# Mutating a nanobody against a bacterial ATP-binding protein

The target is a bacterial ATP-binding protein, possibly a single domain of it. The site combines a helical face with the neighbouring N-terminal loop and strands.

Target sequence: MNGGKISFEFRSSLSELDKLHQNLEELGKSLGMSKKTIFQINLAIEEVLSNIILYGYTDKAEHWIKITIWDQNRTLNIRIEDDGIPFNPVEAKVPDLECSLEERQIGGLGCHIMKSLMDDIVYKRLGNKNVLTMKKTIEDT

Starting nanobody: DVQLQASGGGSVQAGGSLRLSCVASQNIENFYSMGWYRQVPGSQRERVALIFKEFNLYAGSVEGRFTISRDNAKNSIYLQMNNLKPEDSAVYYCRAANGDDYWGQGTQVTVSS

A model of the two together, with the target as the first chain:
């Protein structure tokens, strides 16, 4: 049954981020999340989306990003799909488990922060899409 | 202030059905979330079903058996409960959120073996 998943679609534009933050705030409150957990999730998602928007595309065409969210046993699952160039923040070898590809001026510290905020992160490249799935345990208010 | 009036509870045999109603004193389009919670004495209130914007969400224990719905013209949400089990027995509360939380008084559901 598809009633357990919530989806948002956005243009690949930074102007979409404020709307996303409002939706995530309202969703987090509806699911009984603490303010701290909501803030951490917003920060992690913003970092991933900023990287896709700023560095994921080499053309000027309009691209769409899909975010799917579901709660399973007090674990929030967040899947972000984009059709940008391949980028895996998890796969590259890093001795201290940092973002694996490199520190970026804008996104590199953000990948590090994202990995410190989430309990699990899995990346796959499926055809022309990047699929990143993050998990966060929900602390109740 | 917002008032929520829950109704439709009662006693039913296991396998039976009930439909709960919650009527709001304001236009329900003003809430980003409405839903049903339940509580047995001595336990915490648990989420059963939730409407978040255009999405419906269910607790795993009721998925496939319960259906939440909305009628904006009647300022109401509903919970259709099918194939009821004794463990579904509880006081059911409706909730609405628009930045603040509002709760109804509750309606008793009792499911006999």
């Amino acid at each position: 049954m598809n009633g357990g998943k919530i989806s948002f679609e956005f243009r690949s534009s930074l102007s979409e981020l404020d709307k996303l933050h409002q939706n995530l705030e309202e969703l987090g409150k509806s699911l009984g999340m603490s303010k701290k957990t909501i803030f951490q999730i917003n920060l992690a998602i913003e970092e991933v989306l900023s990287n896709i928007i700023l560095y994921g595309y080499t053309d000027k065409a309009e691209h769409w990003i899909k975010i799917t969210i579901w709660d399973q046993n007090r674990t929030l699952n967040i899947r972000i799909e984009d059709d940008g160039i391949p980028f895996n923040p998890v796969e590259a070898k890093v001795p201290d488990l940092e973002c694996s590809l490199e520190e970026r001026q804008i996104g590199g510290l953000g990948c590090h922060i994202m990995k410190s905020l989430m309990d699990d992160i899995v990346y796959k490249r499926l055809g022309n899409k990047n699929v990143l799935t993050m998990k966060k345990t929900i602390e109740d208010t | 202030d917002v008032q929520l009036q829950a109704s439709g509870g009662g006693s039913v045999q296991a396998g039976g059905s009930l439909r709960l109603s919650c009527v709001a004193s304001q236009n329900i389009e003003n809430f980003y979330s409405m839903g049903w919670y339940r509580q047995v004495p001595g336990s915490q209130r648990e989420r059963v079903a939730l409407i978040f914007k255009e999405f419906n969400l269910y607790a795993g224990s009721v998925e496939g058996r319960f259906t939440i719905s909305r009628d904006n013209a009647k300022n109401s949400i509903y919970l259709q409960m099918n194939n009821l089990k004794p463990e579904d027995s509880a006081v059911y509360y409706c909730r609405a959120a628009n930045g603040d939380d509002y709760w109804g008084q509750g309606t008793q559901v009792t499911v006999s073996s």

All structures and outcomes here are computer predictions, not measurements. Numbering runs sequentially along each chain rather than following an antibody scheme, and every mutation is in the binder.

Initially, the binder's CDR1 meets target E26 and S30, while CDR2 spans the helix and the N-terminal segment. In the framework, R47 forms a salt bridge with target D71. Each step mutates the parent, meaning the best design so far.

## Step 1

Three CDR2 mutations come together: F to E at position 52, L to F at 57 and Y to F at 58. In the parent, F52 lies against target I6, E26 and L27, L57 against G4 and I6, and Y58 against M1.

The predicted loss of affinity is large, so the parent stays. No reliable pose emerges. Placing a carboxylate near hydrophobic side chains and the target's acidic E26 is one plausible cause.

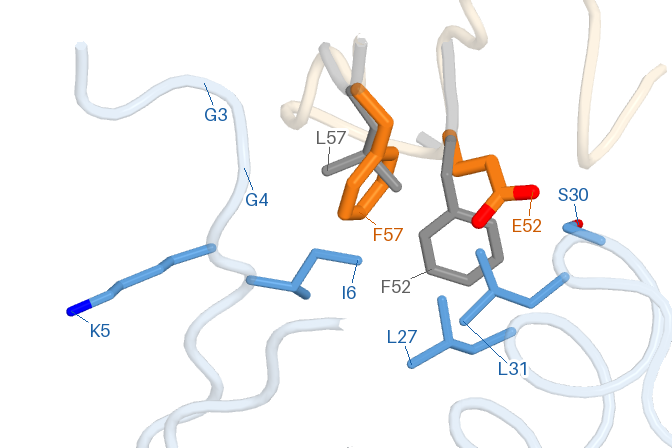
L to F at 57 and F to E at 52 are overlaid on the parent's pose, old side chains gray and new orange, with target residues including I6 and L27 in blue. Throughout, dashed lines are the polar contacts of just the one model drawn; the discussion ignores those that don't recur across predictions.

## Step 2

The mutations are L to F at position 50 and L to I at 57. Binder L50 only grazes target S30 and L31, while L57 rests on G4 and I6.

By the model, this variant is far less likely to bind, and it is dropped. Its placement is uncertain. Either the larger ring or the branching of isoleucine might fit poorly.

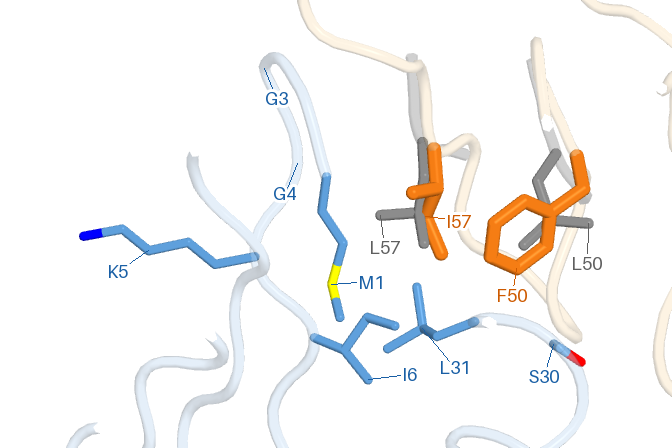
L to I at 57 and L to F at 50 appear with target G4, I6, S30 and L31.

## Step 3

This step combines S to F at position 33, L to N at 57 and R to Y at 95. Binder S33 hydrogen-bonds to target S30, L57 contacts G4 and I6, and R95, in CDR3, brushes K29 and S30.

The combination is expected to reduce affinity sharply and is discarded. There is no dependable pose, but phenylalanine cannot supply serine's hydroxyl, and asparagine probably suits target I6 less than leucine does.

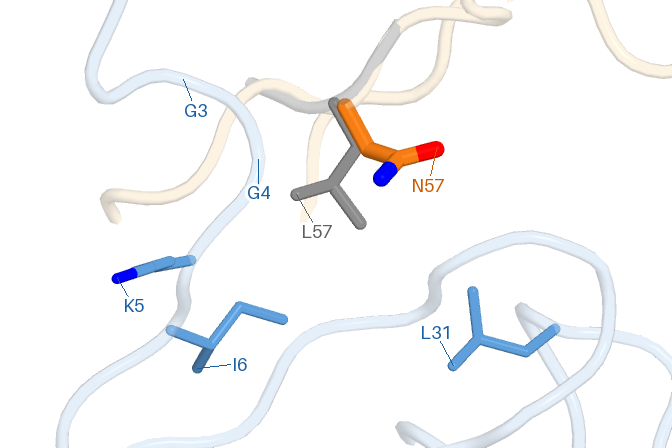
L to N at 57 is overlaid on the parent's pose beside target G4, I6 and L31.

## Step 4

Next come F to Q at position 55 and R to Q at 95. Binder F55, in CDR2, leans on target I6 and S7; R95 has only marginal contact with K29 and S30.

The result is a predicted gain, and this variant becomes the parent. Binder Q55 keeps the packing and adds a hydrogen bond to the backbone of target S7, while Q95 makes no lasting contact. Elsewhere, binder F52 reaches target F8, and binder R47 is no longer close to the like-charged target R74. The new bond may help, though neither mutation is tested alone.

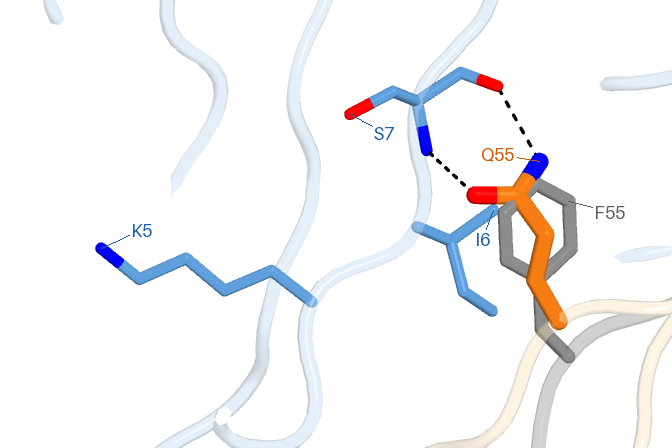
F to Q at 55 is shown with target K5, I6 and S7.

## Step 5

Here the mutations are N to L at position 56, L to M at 57 and A to L at 97. Binder N56 skims the target's N-terminal segment, L57 sits on G4 and I6, and A97, in CDR3, has no stable partner.

Together they are expected to enhance affinity, and all are carried forward. Binder L56 makes a backbone-to-backbone hydrogen bond with target K5. Binder M57 extends its packing to target L31 and I69, and L97 settles on K29 and S30. Flexible methionine and the larger side chain at 97 probably fill the interface better.

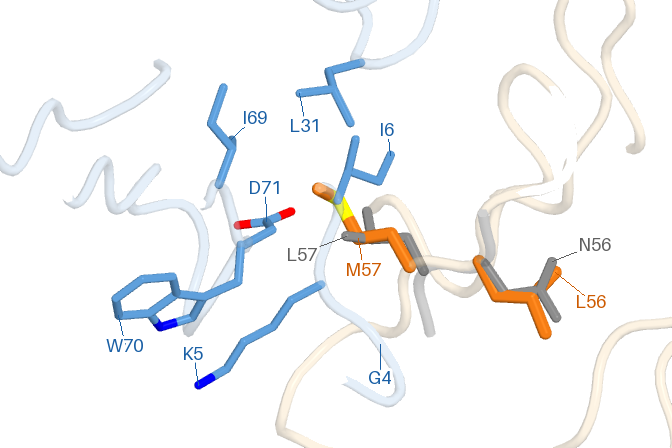
L to M at 57 and N to L at 56 appear with target K5, I6, L31 and I69.

## Step 6

Y to L at position 32 is paired with L to N at 50. Binder Y32, in CDR1, rests against target E26, and L50 against S30.

A large predicted loss leaves the parent in place. The model cannot position this variant confidently; losing the ring or making position 50 polar could each weaken packing on the helix.

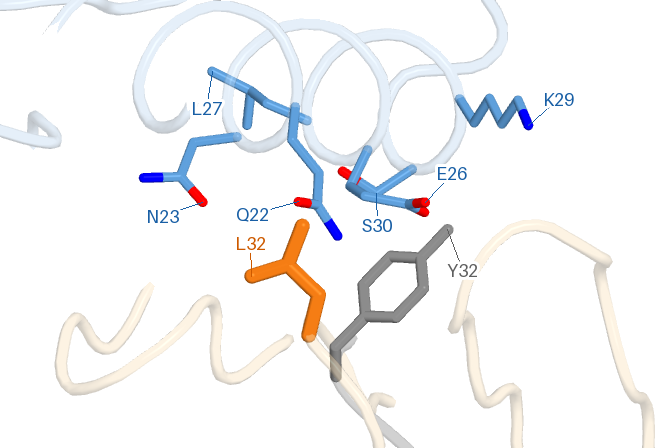
Y to L at 32 is shown with target N23, E26 and S30.

## Step 7

CDR3 receives Q to R at position 95, N to G at 98 and G to K at 99. Binder Q95 now lightly touches target K29 and S30; the other two have no persistent contact.

The model finds this variant more likely to bind, making it the parent. The restored R95 hydrogen-bonds to the backbone of target S30, and binder M57 gains a backbone bond with target G3 while losing I69. Binder G98 and K99 still lack steady contacts but may shape the loop. Since removing R95 also accompanied a gain, arginine cannot simply take the credit.

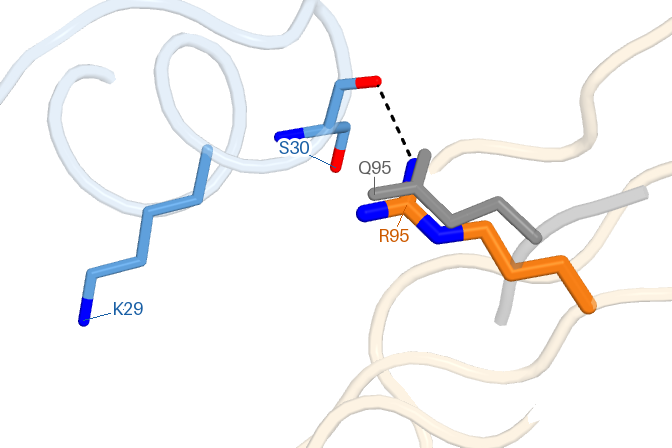
Q to R at 95 appears beside target K29 and S30.

## Step 8

This step introduces S to E at position 33, F to E at 52 and Q to E at 55. Binder S33 and Q55 hydrogen-bond to target S30 and S7 respectively, while F52 nestles among target I6, F8, E26 and L27.

Predicted affinity falls steeply, and the parent is kept. No trustworthy pose results. Lost aromatic packing and repulsion from target E26 are reasonable suspects.

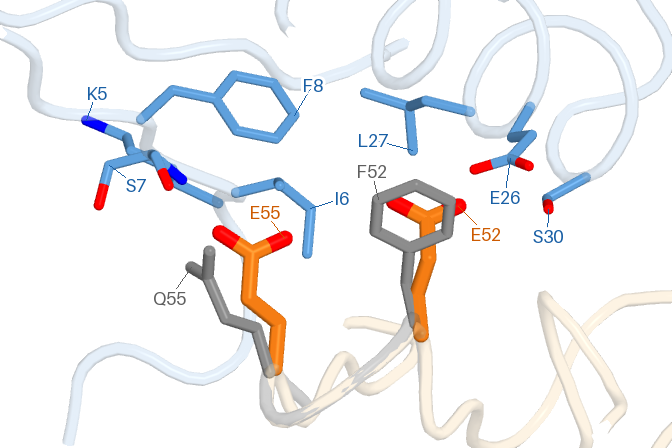
F to E at 52 and Q to E at 55 are overlaid on the parent's pose near target I6, S7 and E26.

## Step 9

The mutations are Y to K at position 32, K to T at 53 and L to E at 97. Binder Y32 contacts target E26, and L97 covers K29 and S30. Binder K53, in CDR2, hydrogen-bonds to target N23 and forms a salt bridge with E26.

The variant is set aside with a large predicted loss. Its pose is unresolved, but threonine cannot preserve the salt bridge, and the new charges apparently do not compensate.

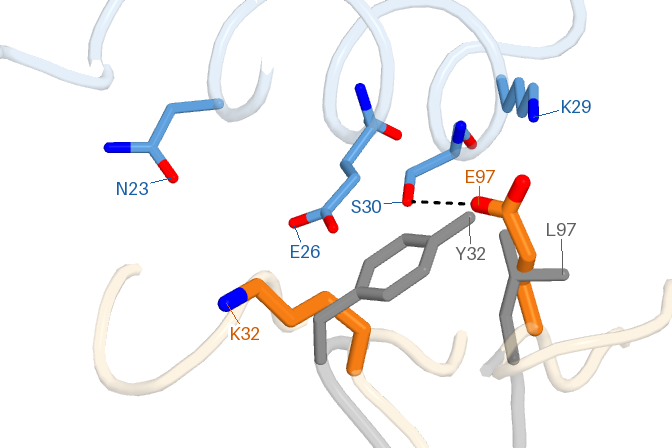
L to E at 97 and Y to K at 32 appear with target E26, K29 and S30.

## Step 10

CDR2 takes K to R at position 53, Q to Y at 55 and M to L at 57. Binder K53 engages target N23 and E26, Q55 meets I6 and S7, and M57 touches G3, G4, I6 and L31.

These mutations are expected to reduce affinity and are not kept. Binder R53 and Y55 preserve their predecessors' polar contacts, but L57 loses the bond to target G3 and the reach to L31. Binder F52 also loses target F8. This suggests that methionine's length matters, without isolating it.

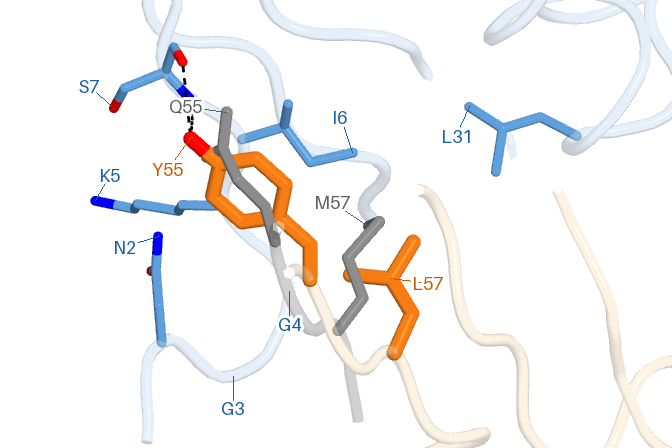
M to L at 57 and Q to Y at 55 are shown with target G3, I6, S7 and L31.

## Step 11

S to P at position 33 accompanies L to Q at 50. Binder S33 hydrogen-bonds to target S30, and L50 sits at the fringe of S30 and L31.

Binding becomes much less likely, by the model, so the parent stands. No convincing pose is found. Proline removes the hydroxyl and may distort CDR1, though glutamine could also contribute.

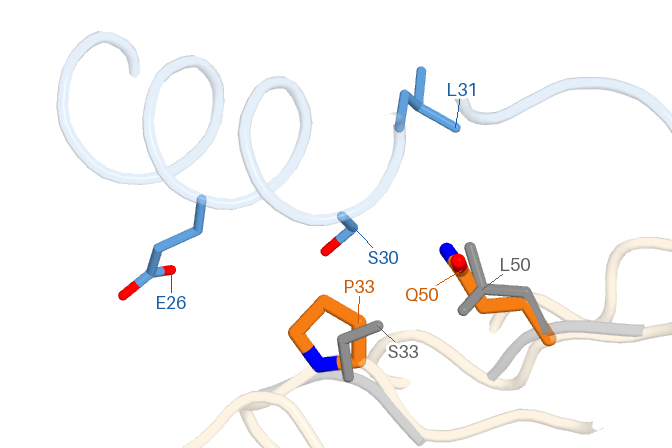
L to Q at 50 and S to P at 33 are overlaid on the parent's pose near target E26, S30 and L31.

## Step 12

This variant carries Y to F at position 32, S to N at 33 and F to I at 52. Binder Y32 meets target E26, S33 bonds to S30, and F52 bridges the target's strand and helix.

It too is dropped, with a large predicted loss and no reliable placement. Perhaps position 33 needs a small residue, or isoleucine cannot replace a flat ring.

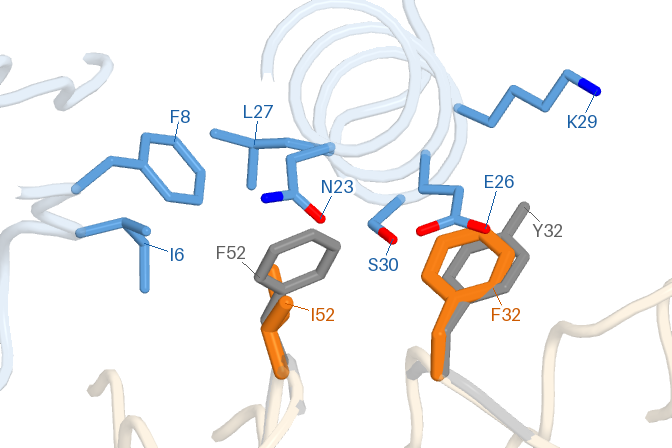
F to I at 52 and Y to F at 32 are overlaid on the parent's pose beside target I6, F8, E26 and L27.

## Step 13

The mutations are L to F at position 56 and L to F at 97. Binder L56 grazes the target's N-terminal segment, and L97 lies across K29 and S30.

A predicted loss follows, and the leucines stay. Binder F56 makes only glancing contact, F97 no longer packs against target S30, and M57 loses its bond to target G3. The rigid rings may add bulk without improving fit.

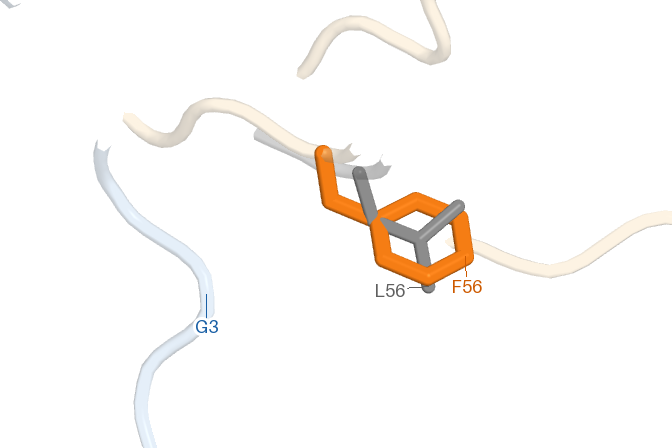
L to F at 56 is shown with target G3.

## Step 14

F to I at position 52 comes with L to K at 97. Binder F52 contacts target I6, F8, E26 and L27, and L97 contacts K29 and S30.

The pair is expected to reduce affinity greatly and is rejected. With the pose uncertain, both the missing ring and a positive charge beside target K29 remain possible explanations.

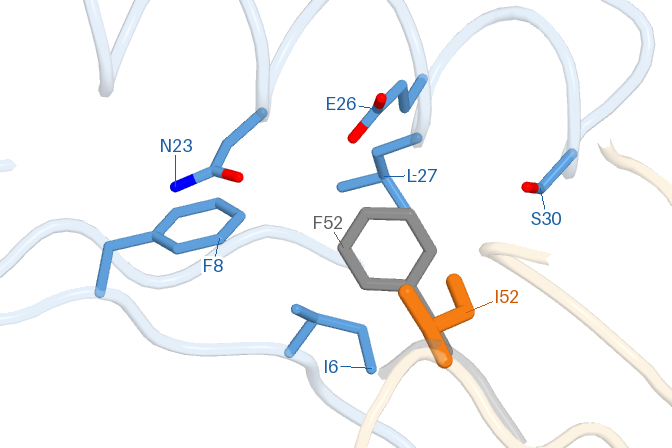
F to I at 52 is overlaid on the parent's pose among target I6, F8, E26 and L27.

## Step 15

This step makes Y to P at position 32, K to T at 53 and L to M at 56. Binder Y32 and K53 both engage target E26, K53 also bonds to N23, and L56 brushes the N-terminal segment.

The predicted loss is large, and the parent remains. Binder P32 still touches target E26 and M56 stays peripheral, but T53 merely grazes F8, and M57 loses its bond to G3. Losing lysine's salt bridge and hydrogen bond is a likely contributor.

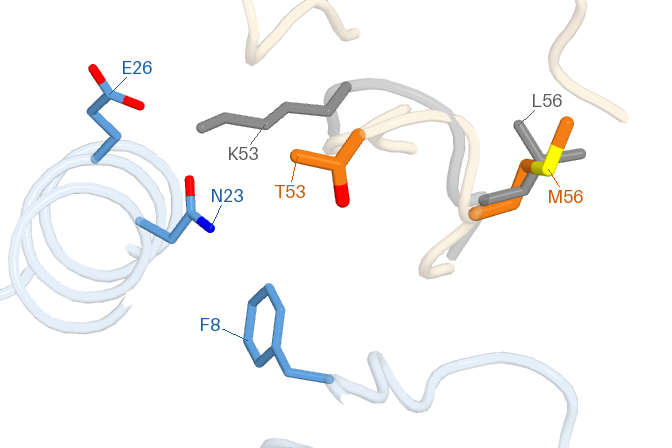
L to M at 56 and K to T at 53 appear with target F8, N23 and E26.

## What the predictions favor

The best design comes from step 7: DVQLQASGGGSVQAGGSLRLSCVASQNIENFYSMGWYRQVPGSQRERVALIFKEQLMYAGSVEGRFTISRDNAKNSIYLQMNNLKPEDSAVYYCRALGKDDYWGQGTQVTVSS

It differs from the start by Q55, L56, M57, L97, G98 and K99. By the model it is far more likely to bind, although confidence in its interface is only moderate.

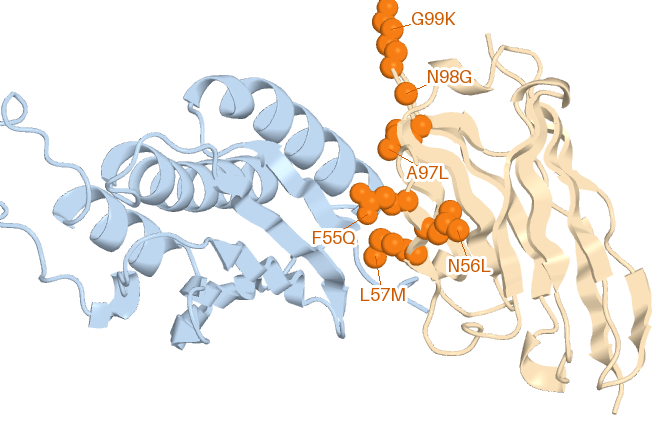
The final complex shows the target in pale blue and the binder in pale orange, with side chains that differ from the start as orange spheres.

Against the helix, the predictions favor a binder with aromatic Y32 and F52, a small hydrogen-bonding S33, and a positive residue at 53 facing target E26. Leucine at 97 suits target K29 and S30, with binder R95 bonding alongside. Along the N-terminal segment, they favor Q55 bonding to the target backbone and a long, flexible M57. Framework R47 retains its salt bridge with target D71.

The predictions argue against replacing F52 or S33, removing the charge at 53, or putting rings or strongly polar side chains at 50 or 97. Because every step combines mutations, these preferences are inferences from recurring patterns.